Nanobody variants against ethanolamine utilization protein EutQ

Target sequence: MTGVTVTKPSYSAAEDRDFGPAKIEHRTAGTALSKLGTYFMVFQEDFYSDPWQLQYEESIFVIKGQLRIREGDKVTVGDPGDLVVLPKGVIVEYGGDIGTEVVLSITPVNWRDEI

Starting nanobody, numbered sequentially along the chain: EVQLVESGGGLVQPGGSLRLSCAASGRTFLIQLMAWFRQAPGQEREFVAGIRWARGTTLYADSVRGRFTNSRDNSKNTLYLQMNSLRAEDTAVYYCAARIGPVFVVQTNEEEYDYWGQGTLVTVSS

This is the structural model for those sequences.
């Protein structure tokens, strides 16, 4: 399969990755993309994830609500229309207001194979 | 990569106690969750207990709540399962599992875990 394709919201993949506080859908899973992964995420509770050190580069576009990325005692806020960028190696906790929706992309999407 | 090695399995009488250990090595800084699963003969593998590695928060399966205690030693990269009041139905191979990547809560679905140990057999029999 080659060429331009469209993936549609299904939320079946996101429901498989429904972590309670957040739903995440890997919207490029099963596509021809091998390096770029794109996910849609909805925050369902007002909380922060555990600290995670990124093994990849990440960009997060805020569709609605408010995204908060915490690095120790520093919080970076993303409002709708903002693009928040996270370099490889930063240690962050992910948070957002209930109902916040984002689209995020990471590279490489196969980072688990490369570590 | 991460390697997990379980130990501490064996034969024990009903009502007895046993302590399992799971030593993690390799790129252990990536570990976000660790958990115990078990598989009895002819059964699907099931969640027993899991712990958020950074925060220490533990979730237990209903069948073991109050009898099993999950704990960890971050300095030794070791997960422990203290099993008390053992019953015949606790007989199984116990597996240690680890998840890397972002964590929001303890996951009970085995597909969420990236690395697995070889398993250690626990037999509860008189």

All structures and binding changes here come from a computational model that evaluates predicted interfaces, and none is measured.

1. The starting nanobody is the first parent. This variant puts glutamine in place of Phe29, methionine in place of Leu30 and histidine in place of Arg52. Phe29 grazes target Gln53 and Gln55, Leu30 rests on target Trp52, Gln55 and Ile115, and Arg52 forms a salt bridge with target Asp50. The calculation strongly disfavors the variant and finds no reliable pose. Histidine, shorter and mostly neutral, may fail to replace the bridge, but no edit is isolated.

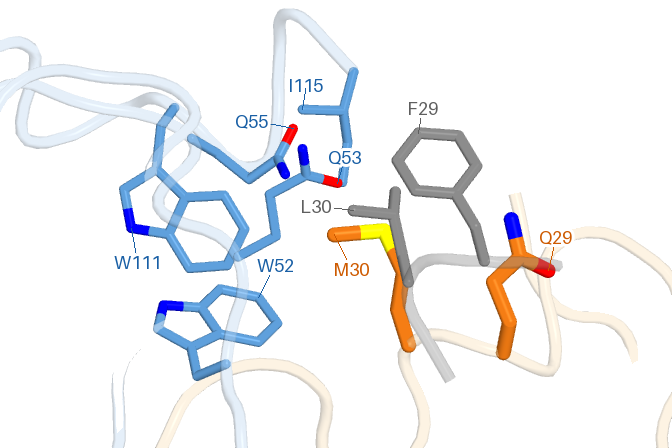
Met30 and Gln29 near target Trp52, Gln53 and Gln55, with old side chains gray, new ones orange and target residues blue. Here and below, any dashes link polar atoms that lie close in one sampled model; only those that persist from model to model count as bonds in the text.

2. Asparagine goes in place of Asp114, which lies against target Arg112 and forms a salt bridge with it. Predicted binding is essentially unchanged, and the parent stays. Asn114 only brushes the arginine, so this bridge seems to contribute little.

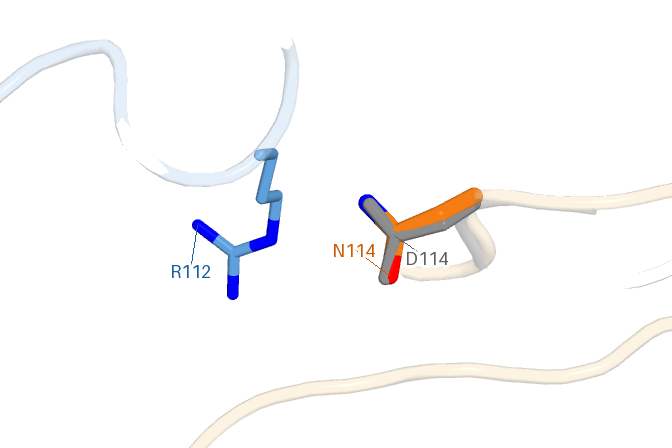
Asparagine in place of Asp114, with target Arg112.

3. CDR3 takes histidine in place of Ile100, valine in place of Phe104 and phenylalanine in place of Gln107. Ile100 contacts target Trp111 and Arg112, Phe104 covers a patch including target Phe19, Pro21 and Phe47, and Gln107 touches target Phe19. The result is a far poorer predicted binder. With no dependable pose, the loss cannot be traced to one edit.

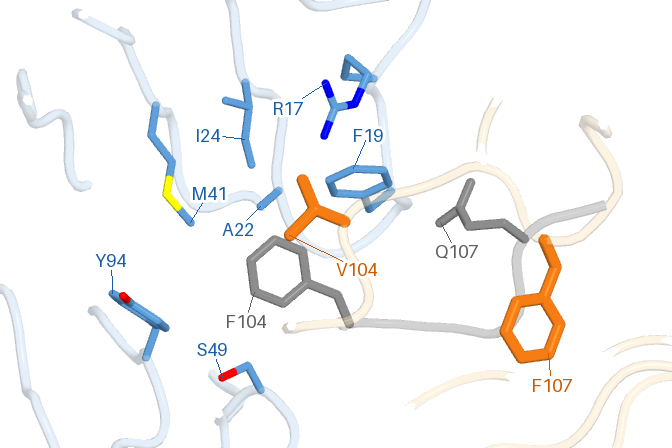
Val104 and Phe107, laid onto the parent's pose, near target Arg17, Phe19 and Met41.

4. Asparagine in place of Thr57 alters a CDR2 position with no steady target contact. The calculation has no real preference, and the parent is kept. Asn57 also stays clear of the target, which probably explains the indifference.

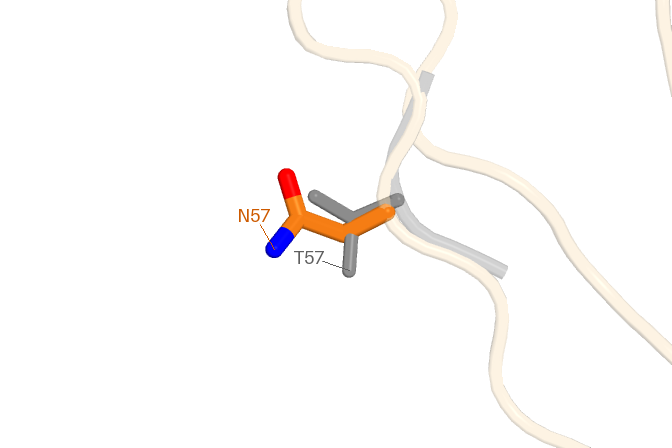
Asparagine in place of Thr57, with no target residue close enough to draw.

5. Asparagine in place of Thr57 returns, with valine in place of Ile100 and arginine in place of Val105. Thr57 is off the interface, Ile100 meets target Trp111 and Arg112, and Val105 lies on target Phe19 and Pro21. This variant is predicted to bind more tightly and becomes the parent. Val100 keeps the packing but loses a backbone hydrogen bond to target Arg112. Arg105 lies along target Gly20 and Pro21 and forms a salt bridge with target Glu45, while binder Arg99, Gln107 and Glu112 engage target Asp18. The new charge pair is a plausible source of the gain, though the edits come together.

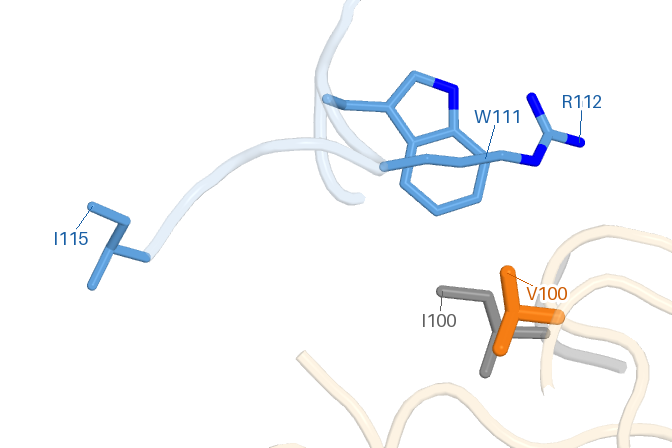
Valine in place of Ile100, with target Trp111, Arg112 and Ile115.

6. The edits are histidine in place of Gln32, asparagine in place of Arg55 and isoleucine in place of Val100. Gln32 touches target Trp52 and hydrogen-bonds to the backbone of target Pro51, Arg55 forms salt bridges with target Asp50 and Glu93, and Val100 contacts target Trp111 and Arg112. Much weaker binding is predicted. His32 preserves the old contacts, Asn55 leaves the interface, and Ile100 trades target Arg112 for a backbone hydrogen bond to target Arg17. Binder Pro102 also loses target Tyr94. Which change matters is unresolved.

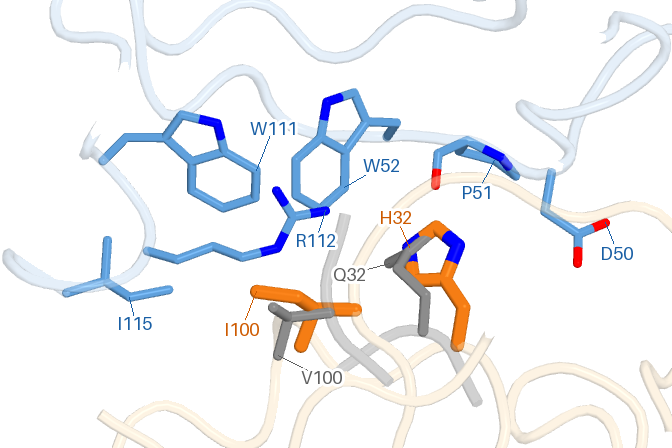
Ile100 and His32 near target Pro51, Trp52, Trp111 and Arg112.

7. Histidine goes in place of Arg27, a CDR1 residue that lies against target Glu114 and hydrogen-bonds to its backbone. The edit is disfavored by the calculation. His27 touches target Ile115 instead, and binder Tyr115 loses its hydrogen bond to target Arg112. Arginine's reach and charge probably suit this acidic end of the target better.

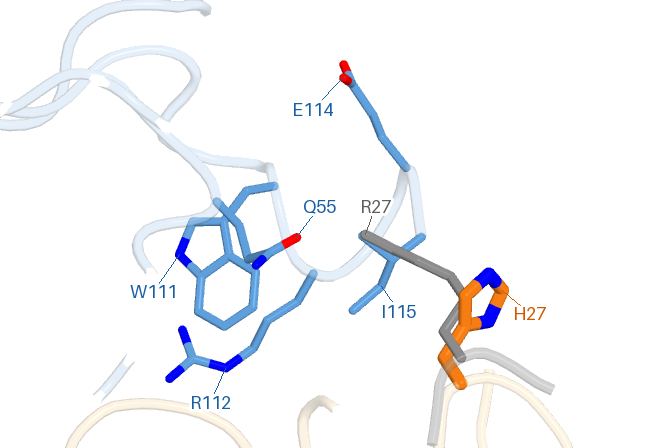
Histidine in place of Arg27, with target Glu114 and Ile115.

8. This variant has tyrosine in place of Arg99, valine in place of Arg105 and alanine in place of Glu112. Arg99 and Glu112 both hydrogen-bond to the backbone of target Asp18, and Arg105 pairs with target Glu45. It is a poorer predicted binder. Tyr99 only skims target Arg112, Ala112 makes no lasting contact, and Val105 returns to target Phe19 and Pro21. The loss of polar contacts likely outweighs any relief from like charges at target Arg17 and Asp18.

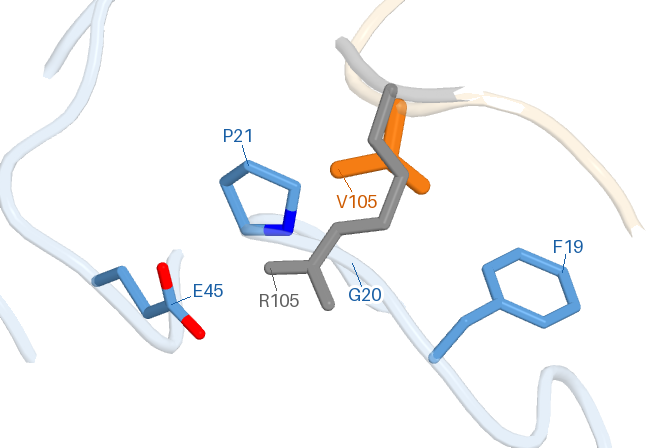
Valine in place of Arg105, with target Phe19, Pro21 and Glu45.

9. Threonine in place of Arg105 is the sole edit, at the residue that touches target Gly20 and Pro21 and pairs with target Glu45. The variant is predicted to bind more weakly. Thr105 sits on target Phe19 and Pro21 without a salt bridge, and binder Arg99 and Gln107 let go of target Asp18. This suggests that the long cationic side chain both pairs with the glutamate and positions the surrounding loop.

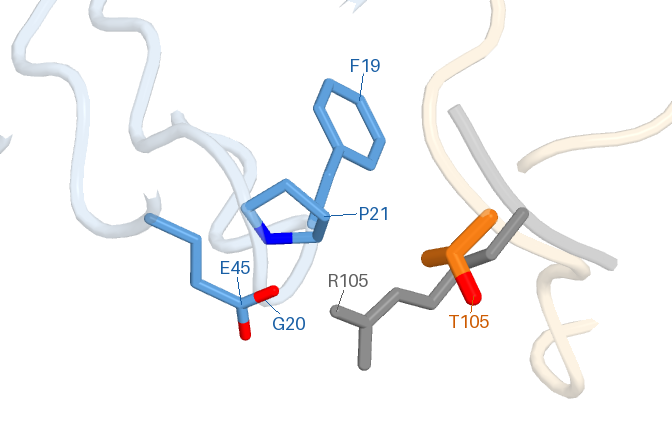
Threonine in place of Arg105, with target Phe19, Gly20, Pro21 and Glu45.

10. Valine goes in place of Arg55, tryptophan in place of Val100 and tyrosine in place of Pro102. Arg55 pairs with target Asp50 and Glu93, Val100 meets target Trp111 and Arg112, and Pro102 nestles against target Trp52 and Tyr94. The calculation heavily disfavors the combination and cannot place it reliably. Large rings may crowd a surface already lined with aromatics, though the edits cannot be separated.

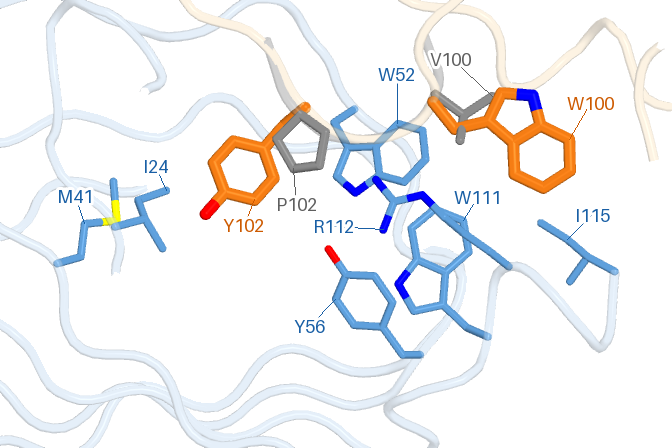
Tyr102 and Trp100 near target Trp52, Tyr56, Trp111 and Arg112.

11. Next come tyrosine in place of Arg52, proline in place of Val100 and histidine in place of Pro102. These positions contact, respectively, target Asp50, target Trp111 and Arg112, and target Trp52 and Tyr94. Predicted binding is far weaker, and no trustworthy pose emerges. Removing the charge at 52 could be responsible, as could moving a proline and so changing the backbone shapes open to CDR3.

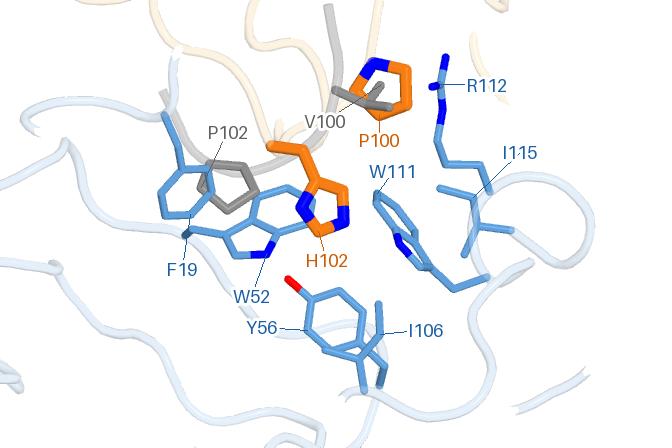
His102 and Pro100 near target Phe19, Trp52, Trp111 and Arg112.

12. The variant carries proline in place of Leu30, isoleucine in place of Phe104 and phenylalanine in place of Tyr115. Leu30 touches target Trp52 and Gln55, Phe104 spreads from target Phe19 to Phe47, and Tyr115 hydrogen-bonds to the backbone of target Arg112. It comes out about level with the parent in the calculation and is not adopted. Pro30 keeps the old contacts, both it and Phe115 touch target Ile115, and Ile104 settles on target Gly20, Pro21 and Phe47. A ring at 104 appears dispensable, although gains and losses may cancel.

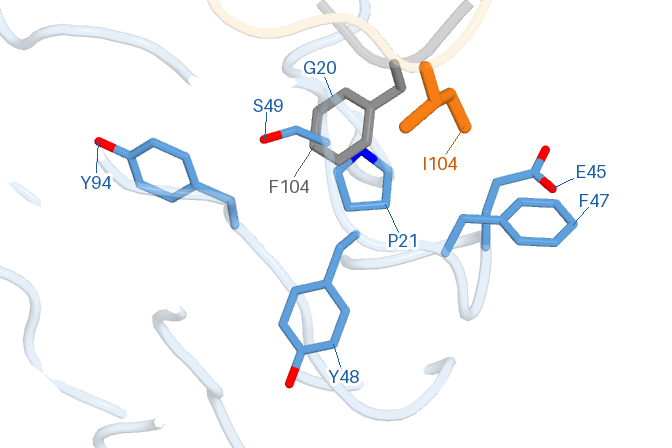
Isoleucine in place of Phe104, with target Gly20, Pro21, Glu45 and Phe47.

13. Tryptophan goes in place of Arg99, which hydrogen-bonds to the backbone of target Asp18 while sitting near the like charge of target Arg17. This edit is strongly disfavored by the calculation. Trp99 lies against target Arg17 and Arg112, but the hydrogen bonds of binder Arg99 and Gln107 to target Asp18 disappear. As with tyrosine here, a ring seems a poor substitute for that polar network.

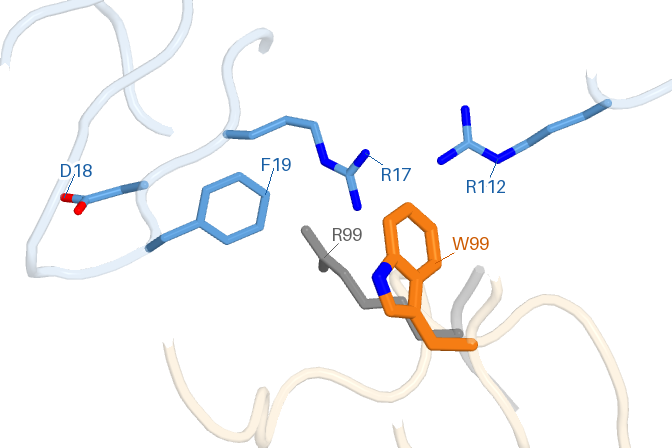
Tryptophan in place of Arg99, with target Arg17, Asp18 and Arg112.

14. Arginine goes in place of Gly101, which makes only glancing contact with target Trp52 and Trp111. The variant is predicted to bind much more weakly. Arg101 presses against target Trp111 and the like-charged Arg112, while binder Val100 loses target Trp111 and binder Arg99 loses target Asp18. Bulk, repulsion and the loss of glycine's backbone freedom may all contribute.

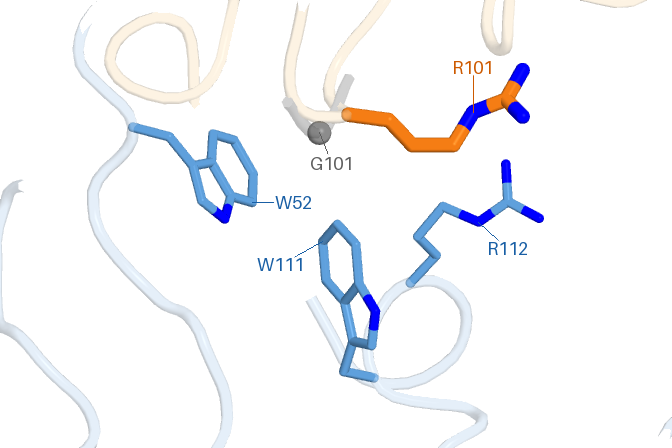
Arginine in place of Gly101, with target Trp52, Trp111 and Arg112.

15. Isoleucine in place of Leu30 changes the shape of the side chain resting on target Trp52 and Gln55. The calculation favors it, and it becomes the parent. Ile30 keeps both contacts and adds target Trp111, whose backbone gains a hydrogen bond from binder Arg27. Branching nearer the backbone probably fits the space by these tryptophans better.

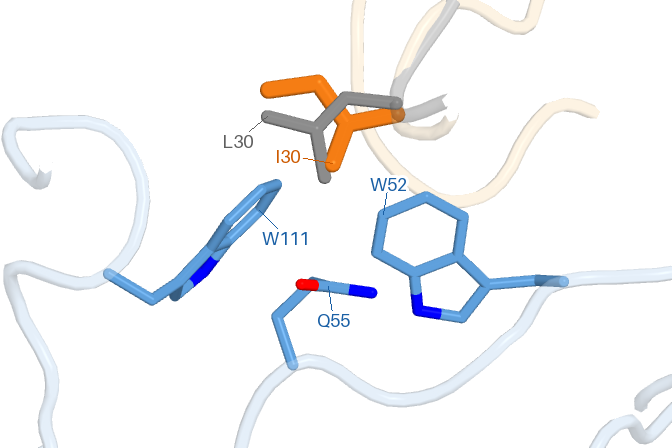
Isoleucine in place of Leu30, with target Trp52, Gln55 and Trp111.

16. The edits are valine in place of Leu33, aspartate in place of Arg55 and glycine in place of Phe104. Leu33 has no steady contact, Arg55 pairs with target Asp50 and Glu93 near target Arg70, and Phe104 covers target Phe19, Pro21, Phe47 and their neighbors. This is a better predicted binder and takes over as parent. Val33 and Asp55 stay off the target, and Gly104 scarcely meets it. Binder Pro102 gains target Phe19, and binder Arg27 now hydrogen-bonds to target Gln55. The contacts do not readily explain the gain, though glycine might let CDR3 settle differently. The salt bridges of Arg55 appear dispensable in this setting.

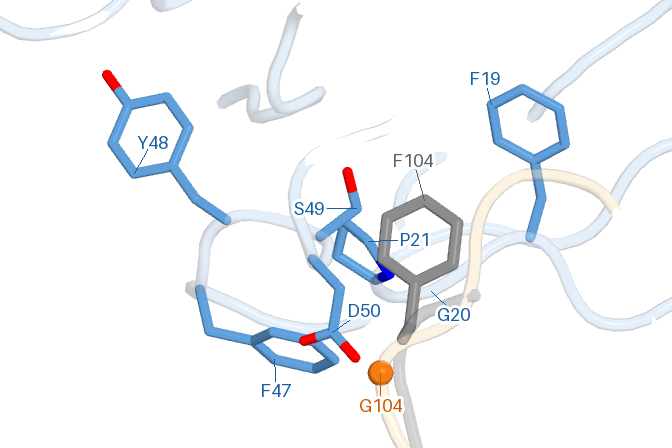
Glycine in place of Phe104, with target Phe19, Gly20, Phe47 and Asp50.

17. Threonine goes in place of Val103, leucine in place of Arg105 and tryptophan in place of Asp114. Val103 lies against target Asp50 with a hydrogen bond between their backbones, Arg105 forms salt bridges with target Asp18 and Glu45, and Asp114 does so with target Arg17 and Arg112. The variant is a much poorer predicted binder, without a credible pose. Losing Arg105 fits the earlier results at that position, but the other edits may add to the damage.

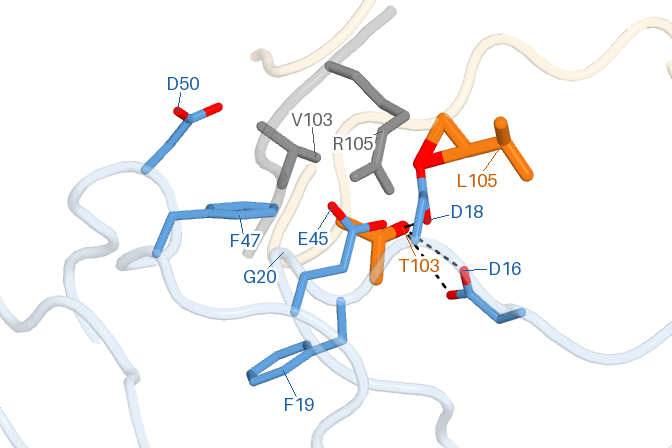
Thr103 and Leu105 near target Asp18, Glu45, Phe47 and Asp50.

18. Aspartate goes in place of Pro102, which sits among target Phe19, Trp52 and Tyr94. Far weaker binding is predicted, and the model settles on no reliable pose. Burying a carboxylate among aromatic rings is probably costly, and the loop also loses proline's rigidity.

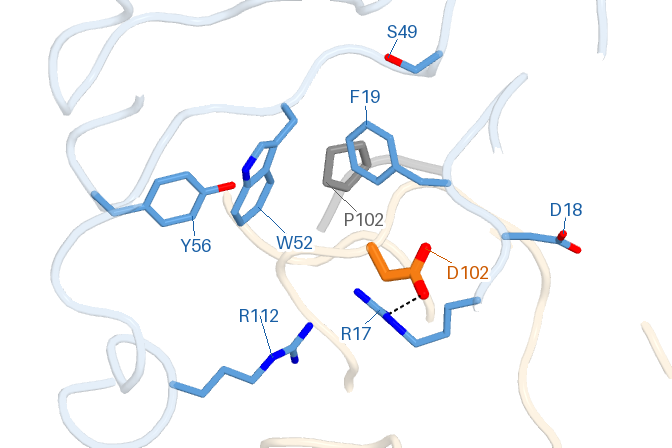
Aspartate in place of Pro102, with target Phe19, Trp52 and Tyr56.

The best design is variant 16, which carries Ile30, Val33, Asp55, Asn57, Val100, Gly104 and Arg105. It is predicted to bind far more tightly than the starting nanobody, with a confidently modelled interface.

Final sequence: EVQLVESGGGLVQPGGSLRLSCAASGRTFIIQVMAWFRQAPGQEREFVAGIRWADGNTLYADSVRGRFTNSRDNSKNTLYLQMNSLRAEDTAVYYCAARVGPVGRVQTNEEEYDYWGQGTLVTVSS

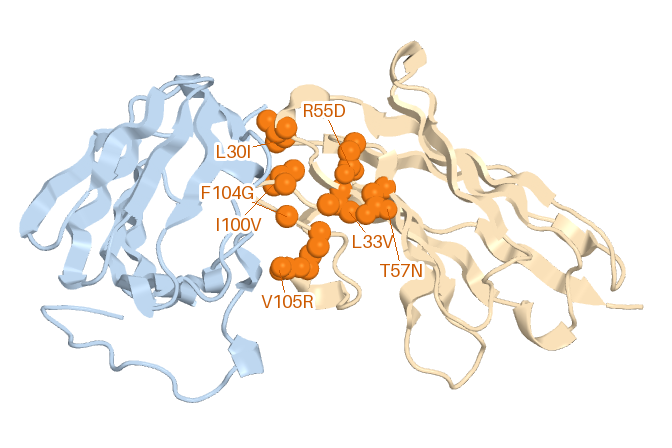
The final complex, with the target pale blue, the binder pale orange and side chains that differ from the start as orange spheres.

Against EutQ, the predictions favor compact nonpolar side chains on the target's aromatic surface: binder Pro102 among target Phe19, Trp52 and Tyr94, Ile30 on target Trp52, and Val100 on target Trp111. Binder Gly101 seems best left small, and Val103 ties the loop to the backbone of target Asp50.

Around that core, the predictions favor long, positively charged side chains: binder Arg105 for target Asp18 and Glu45, Arg99 for the backbone of target Asp18, and Arg27 for target Glu114. Binder Arg52, paired with target Asp50, also looks worth keeping, although it is never edited alone. Not every contact is needed, since the model tolerates asparagine at binder position 114 in the starting design and, alongside other edits, the loss of binder Arg55 and Phe104.

The predictions argue against a charge at binder position 102, arginine at 101, aromatic rings at 99, histidine at 27 and uncharged residues at 105. Rings at 100 or 102 also appear only in strongly disfavored variants, though always with other edits.